# Shaping a minibinder against a Cytophagia NUDIX hydrolase

The site on this NUDIX hydrolase from Cytophagia posed a mixed chemical problem: hydrophobic patches lay among acidic and basic side chains. A helical, 71-residue minibinder had to cover the former while accommodating the latter, since burying a charge without a partner is costly. All structures and binding effects described here were predicted by a model, and experiments might tell a different story.

Target sequence: MTQIDAKISEAYGQKLRVRVCGVCIKDNQILLVHHKSLGKTGSLWAPPGGGMEYGESAKEAMIREFKEETGLTIDVKEFLFVHEYLDPPLHGIELFFLVHPVSGELNLGTDPEMPSDDQILTEVGYFDLDTLRAGQLESLHYVLQNSESIDALINRKGYFKYH

Starting binder: MSEEKRKRIEELIEIIEKLLDQMELVEKAARYARYAGDPYEDVKETEDKLMKAATEELIKAIKELIKVLNQ

Folding the sequences together gives this model.
């Protein structure tokens, strides 16, 4: 086999990554962020979130990531469930929380380390889950693909591995 | 066209297709690593290095295919 496969595994493998994700509902719509070049279709809609850093709690990470990506300051209301993503060499654990905004104006965050033409996030907004599921199912986060409604999502408890 | 030449062409096409799949995986892995919190500069350096290596192999395979086709 080519050395390229081994190099990819060495670069990205042998690391378990932890993300926090915030489910924010307003008027029966869910706040989602669009990621380019991610997911099976090259497009991914997912709740705002990001990697937990060493030395911060999950709540601290959730508040920090939500502010960075959406401009909103939030309260973390409750833990919902865990989702595992395993697609070798990639392995991640995602902690899902129910959150709601306490201040700020919704805007698309940018990563100041990245050039503008290299930004991954392309859109943020509140969306009707049924509409997104009908039109863009394969581009939704696996959890959203497997949640038939907002009520199903926020009442989901436990451990899930859809990939 | 000889059977030997046909088989070599098929082998080179398969190599090229695999390299293209690997280049897609390099991009997917980089995007997921950023999504999961890896620092931008580390991800960028790794992606550039892997893409350069895959591109060099792709160019070699394409040049060999052109050579075989011109026999």
């Amino acid at each position: 086999m080519t050395q390229i496969d081994a190099k990819i595994s060495e670069a990205y493998g042998q690391k378990l990554r932890v993300r926090v994700c915030g489910v924010c509902i307003k008027d029966n719509q869910i706040l989602l962020v669009h990621h380019k070049s991610l997911g099976k279709t090259g497009s991914l809609w997912a709740p705002p979130g990001g990697g937990m850093e060493y030395g911060e709690s999950a709540k601290e990470a959730m508040i920090r990531e939500f502010k960075e990506e959406t401009g909103l300051t939030i309260d973390v209301k409750e833990f919902l469930f865990v989702h595992e993503y395993l697609d070798p060499p990639l392995h991640g654990i995602e902690l899902f929380f129910l959150v709601h905004p306490v201040s700020g104006e919704l805007n698309l965050g940018t990563d100041p380390e990245m050039p503008s033409d290299d930004q991954i996030l392309t859109e943020v907004g509140y969306f009707d889950l049924d509409t997104l599921r009908a039109g863009q199912l394969e581009s939704l986060h696996y959890v959203l693909q497997n949640s038939e409604s907002i009520d199903a999502l926020i009442n989901r408890k436990g451990y899930f591995k859809y990939h | 066209m000889s059977e030997e030449k046909r088989k070599r062409i098929e082998e080179l096409i398969e190599i090229i297709e695999k390299l293209l799949d690997q280049m897609e995986l390099v991009e997917k892995a980089a995007r997921y690593a950023r999504y999961a919190g890896d620092p931008y500069e580390d991800v960028k350096e790794t992606e550039d290095k892997l893409m350069k290596a895959a591109t060099e192999e792709l160019i070699k395979a394409i040049k060999e295919l052109i050579k075989v086709l011109n026999q």

Each trial mutated the working design, meaning the best binder so far, and was compared with it. Target residues are labelled as such; all others belong to the binder.

## Trial 1: positions 22 and 32

Mutating Q to N at position 22 and Y to W at position 32 improved predicted binding. In the first helix, N22 kept the hydrogen bonds to target T2 and D5. The larger W32 ring still lay against target Y85 and L90 and also reached target R17, H91 and G92. That broader coverage may have helped, though neither mutation was tested alone. Both entered the working design.

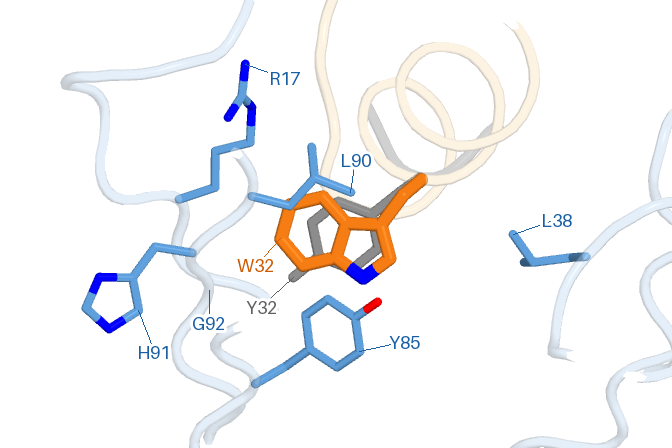
Y to W at position 32, with the old side chain gray, the new one orange, and target residues including R17, Y85 and L90 blue. The close-ups each come from a single predicted structure, whose polar contacts are dashed; some don't hold up in repeat predictions, and the text doesn't count them.

## Trial 2: positions 18, 22 and 38

K to F at position 18, N to V at position 22 and D to F at position 38 brought a large predicted loss. The binder could not be placed reliably, leaving its new contacts unknown. Hydrophobic replacements could not, however, reproduce the hydrogen bonds of N22 or the salt bridges from loop residue D38 to target K15 and R17.

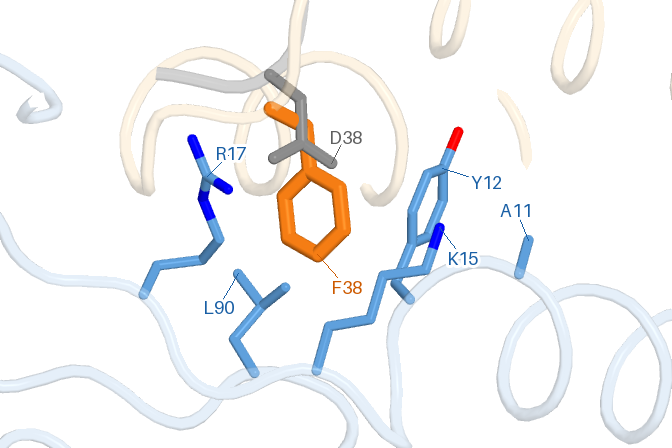
D to F at position 38, with target K15 and R17.

## Trial 3: positions 28, 40 and 50

With K to M at position 28, Y to R at position 40 and L to Q at position 50, predicted binding was much weaker. The binder shifted: R40 paired with target E68, whereas Y40 had rested on target E113, M114 and P115. M28 lost the salt bridge to target D87, and Q50 only grazed the target helix that L50 had covered.

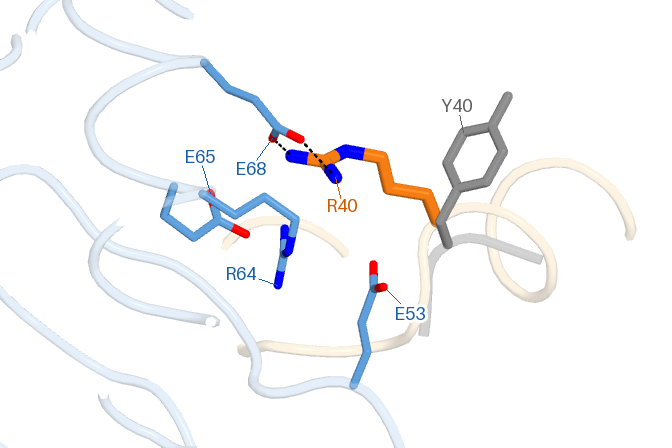
Y to R at position 40 near target E68, with the old binder laid onto the new pose.

## Trial 4: positions 37 and 40

The variant with G to A at position 37 and Y to E at position 40 was inferior by the score. A37 added little, E40 found no lasting partner, and the salt bridges from R34 to target D111 and from D38 to target K15 disappeared. A carboxylate probably suited the acidic neighborhood of target E113 and D118 poorly.

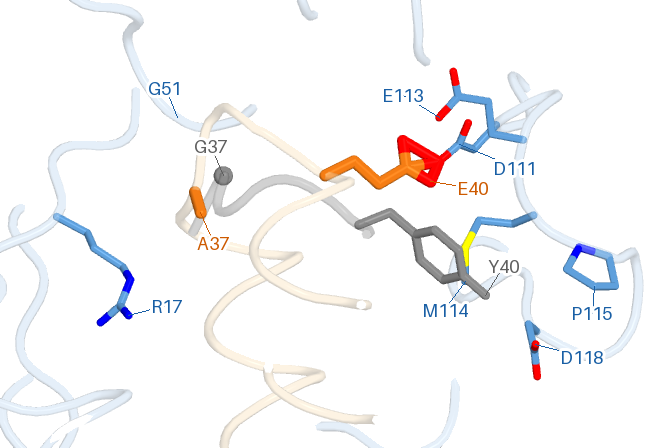
Y to E at position 40 and G to A at position 37, with target G51, E113 and D118.

## Trial 5: positions 31 and 35

R to T at position 31 and Y to N at position 35 left predicted binding essentially unchanged, and neither was kept. T31 touched target I120 instead of S37. N35 retained the backbone hydrogen bond to target R19 but lost tyrosine's packing and side-chain hydrogen bonds, suggesting that these were dispensable or that T31 compensated.

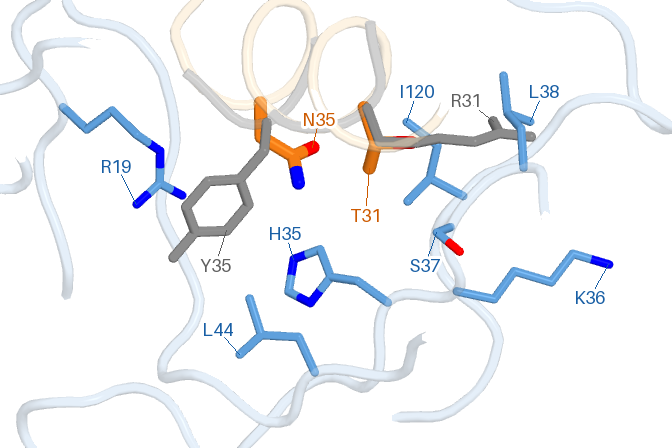
Y to N at position 35 and R to T at position 31, with target R19, S37 and I120.

## Trial 6: positions 35 and 54

After Y to W at position 35 and A to W at position 54, the binder was predicted to bind more weakly. W35 exchanged side-chain hydrogen bonds to target R19 and E94 for one to target H35. W54 reached target I8 while L50 lost it, so the added bulk may have displaced existing packing.

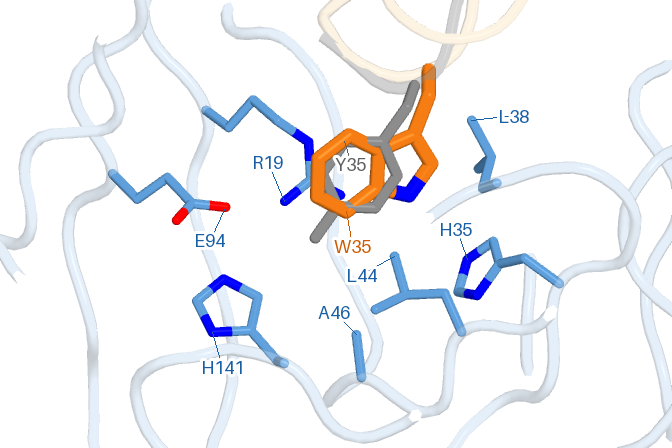
Y to W at position 35, with target R19, H35 and E94.

## Trial 7: positions 19, 31 and 50

Combining L to M at position 19, R to N at position 31 and L to H at position 50 sharply reduced predicted binding. No dependable arrangement of the complex emerged. Polar histidine may have been a poor substitute for leucine against target K7 and I8, but the cause remained uncertain.

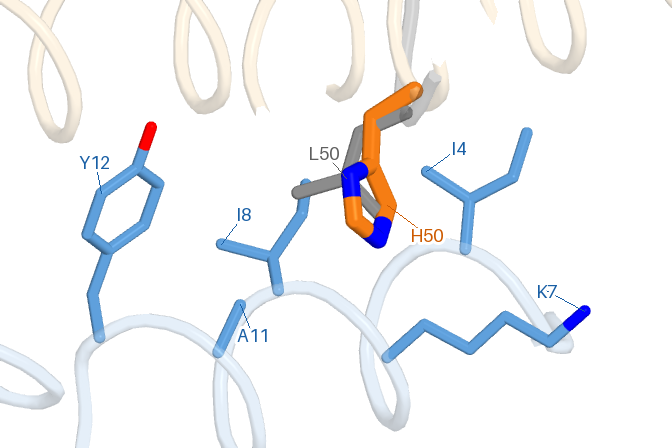
L to H at position 50, with target K7, I8 and Y12.

## Trial 8: positions 30 and 50

A to D at position 30 and L to Y at position 50 gave a predicted loss. D30 pressed against target Y12 and Y50 added target A11, but N22 lost its contacts with target T2 and I4. Partly burying a charge, or accommodating a bigger ring, may have cost more than the new packing returned.

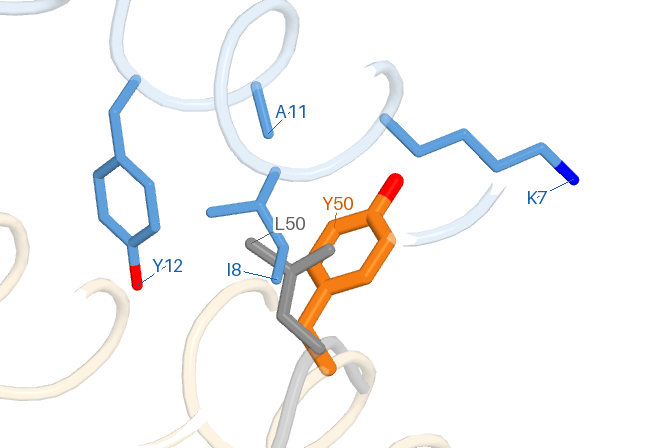
L to Y at position 50, with target K7, I8 and A11.

## Trial 9: positions 18 and 29

With K to E at position 18 and A to F at position 29, predicted binding was about the same, so the working design stood. F29 extended beyond target Y12 to I8, P89 and L90, and E18 hydrogen-bonded to the backbone of target M1 and T2. Possibly offsetting this, E18 approached the like-charged target D5, and L25 and K28 lost contacts.

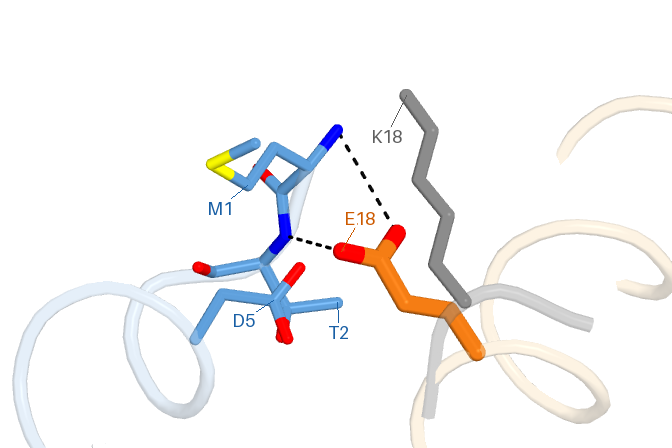
K to E at position 18, with target M1, T2 and D5.

## Trial 10: positions 19, 35 and 40

L to S at position 19, Y to W at position 35 and Y to L at position 40 weakened predicted binding. W35 touched more of the target but lacked tyrosine's side-chain hydrogen bonds, and L40 no longer reached target P115 or D118. S19 made no stable contact, and nearby N22 lost its hydrogen bonds. Any of these could have contributed.

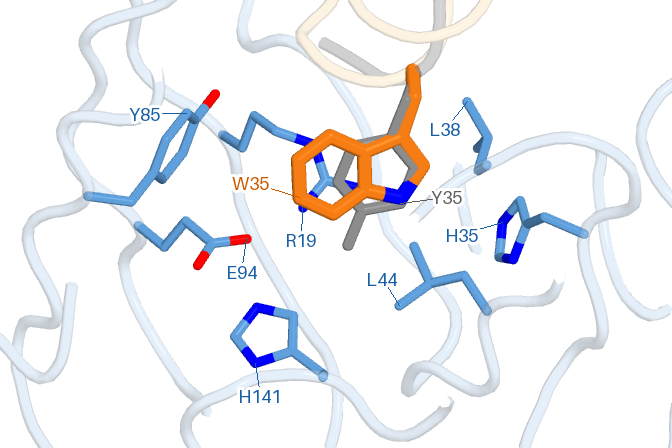
Y to W at position 35, with target R19, Y85 and H141.

## Trial 11: positions 30 and 47

The pair A to K at position 30 and E to M at position 47 proved far inferior by the score. Both original residues had only brushed target Y12. M47 now leaned on that ring, A33 lost it, and K30 had no consistent partner. These modest changes did not explain so large a drop.

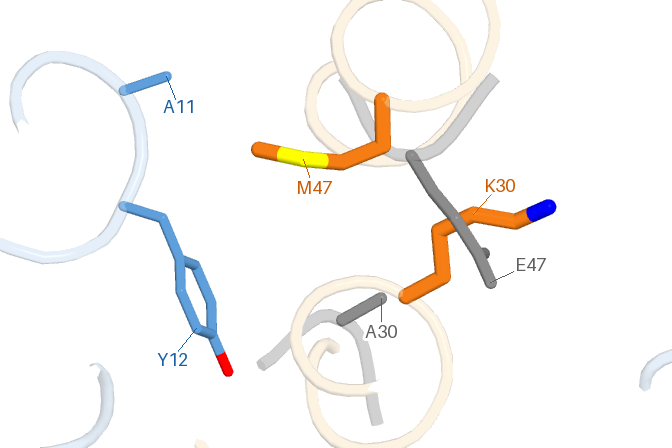
E to M at position 47 and A to K at position 30, with target A11 and Y12.

## Trial 12: positions 29 and 54

Carrying A to L at position 29 and A to I at position 54, the binder was predicted to bind more tightly. L29 kept target Y12 and added P89 and L90, while I54 set a larger hydrophobic group against target I4. Better filling plausibly outweighed the polar contacts lost with target T2 and D87. Both mutations were carried forward.

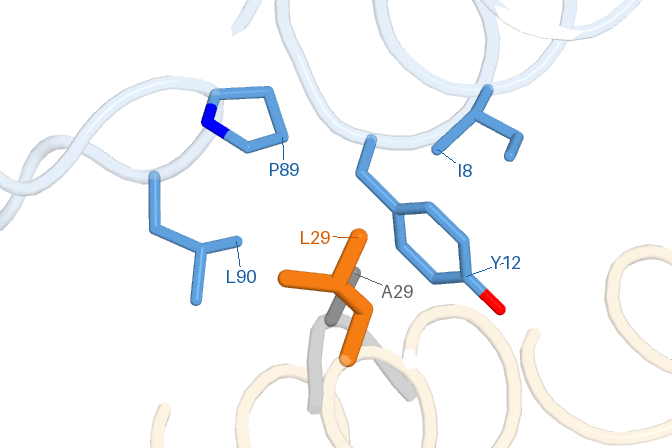
A to L at position 29, with target Y12, P89 and L90.

## Trial 13: positions 29 and 46

L to M at position 29 and T to Y at position 46 produced a large predicted loss. M29 had the same neighbors as leucine, and Y46 touched target A11 as well as Y12. Elsewhere, Y40 lost target D118 and E57 lost target I4. The bulky ring may have nudged the second helix, although the contacts gave no clear cause.

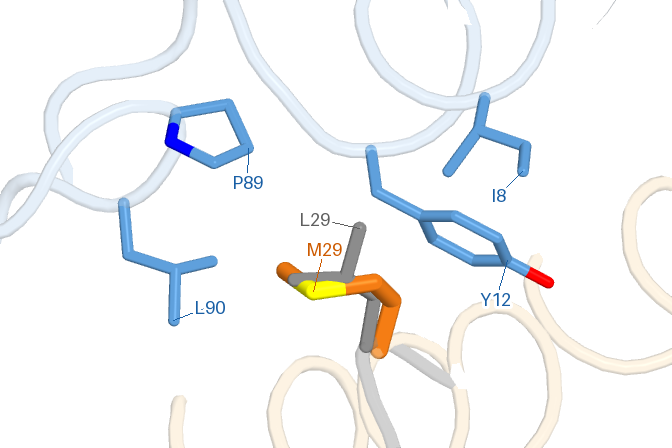
L to M at position 29, with target Y12, P89 and L90.

## Trial 14: positions 28, 35 and 47

Together, K to W at position 28, Y to R at position 35 and E to K at position 47 yielded a predicted gain, and all joined the working design. K28 had lacked a steady partner, whereas W28 covered target L38, G39 and L90 and hydrogen-bonded to the target G39 backbone. R35 preserved tyrosine's packing and hydrogen-bonded to target H35, despite lying near the positive target R19. K47 stayed peripheral. The individual contributions could not be separated.

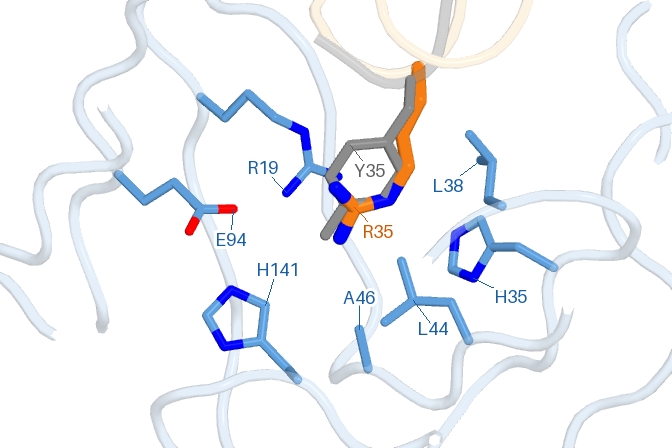
Y to R at position 35, with target R19, H35 and L38.

## Trial 15: positions 28 and 35

Following W to L at position 28 and R to E at position 35, predicted binding was far weaker. L28 held only target L38. E35 lost the backbone hydrogen bond to target R19 and most of its packing, and sat near the negative target E69. Reversing the charge apparently just traded one repulsion for another.

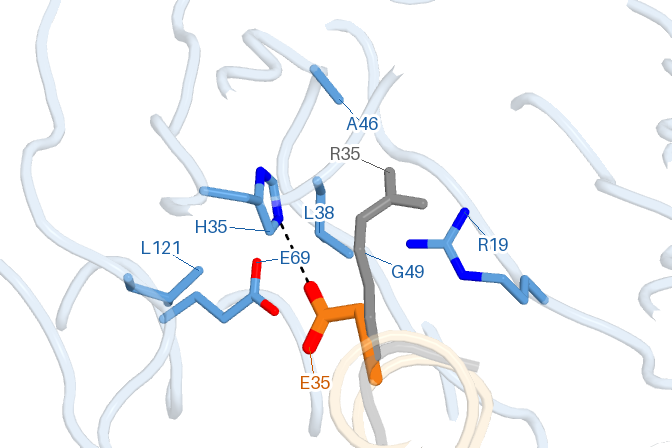
R to E at position 35, with target R19, H35 and E69.

## Trial 16: positions 35 and 57

R to L at position 35 and E to K at position 57 greatly reduced predicted binding. K57 gained a hydrogen bond to target Q3, but L35 lost the one to target H35, along with packing against target R19 and L44. This partly polar pocket may have been ill suited to a purely hydrophobic side chain.

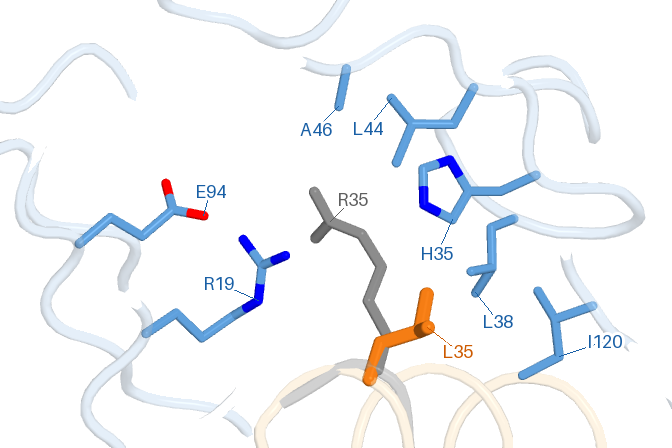
R to L at position 35, with target H35, L38 and I120.

## Trial 17: positions 18, 36 and 47

K to E at position 18, A to S at position 36 and K to R at position 47 made the binder inferior by the score. E18 forfeited the salt bridge to target D5, while S36 kept alanine's neighbors. New salt bridges from R47 to target D118 and from R35 to target E69 apparently did not compensate, and some packing on target R17 and R19 vanished too.

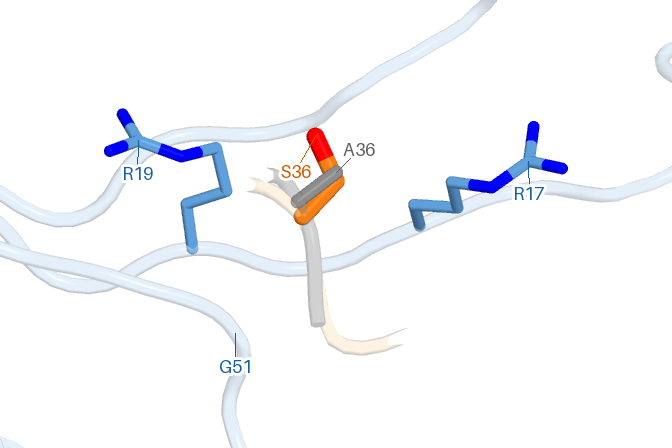
A to S at position 36, with target R17, R19 and G51.

## What the predictions favored

The best design came from trial 14 and included the mutations of trials 1 and 12. It was far superior to the starting binder by the score, with a confidently predicted interface.

Final binder: MSEEKRKRIEELIEIIEKLLDNMELVEWLARWARRAGDPYEDVKETKDKLMKAITEELIKAIKELIKVLNQ

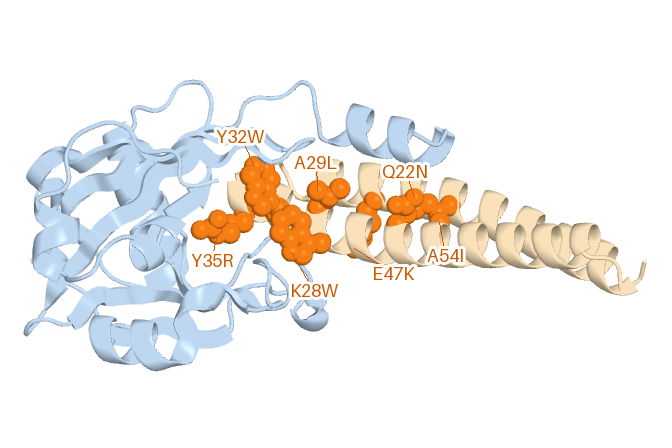
The final complex, with the target pale blue, the binder pale orange, and side chains that differ from the start as orange spheres.

The predictions favored a first helix with large hydrophobic side chains, W28, L29 and W32, gathered around target L90. Position 35 fared best with arginine, which combined packing with hydrogen bonding, though tyrosine and asparagine were tolerated. Polar links flanked this core, from K18 and N22 to target D5, from R34 to target D111 and E113, and from D38 to target K15 and R17. On the second helix, the preferred residues were aromatic Y40 against target E113 to P115, compact T46 at target Y12, and aliphatic L50 and I54 at target I8 and I4.

Because mutations always came in groups, the warnings were tentative. The predictions disfavored designs that replaced D38, Y40 or L50, put a charge at position 30, put tyrosine at position 46, or placed glutamate, leucine or tryptophan at position 35.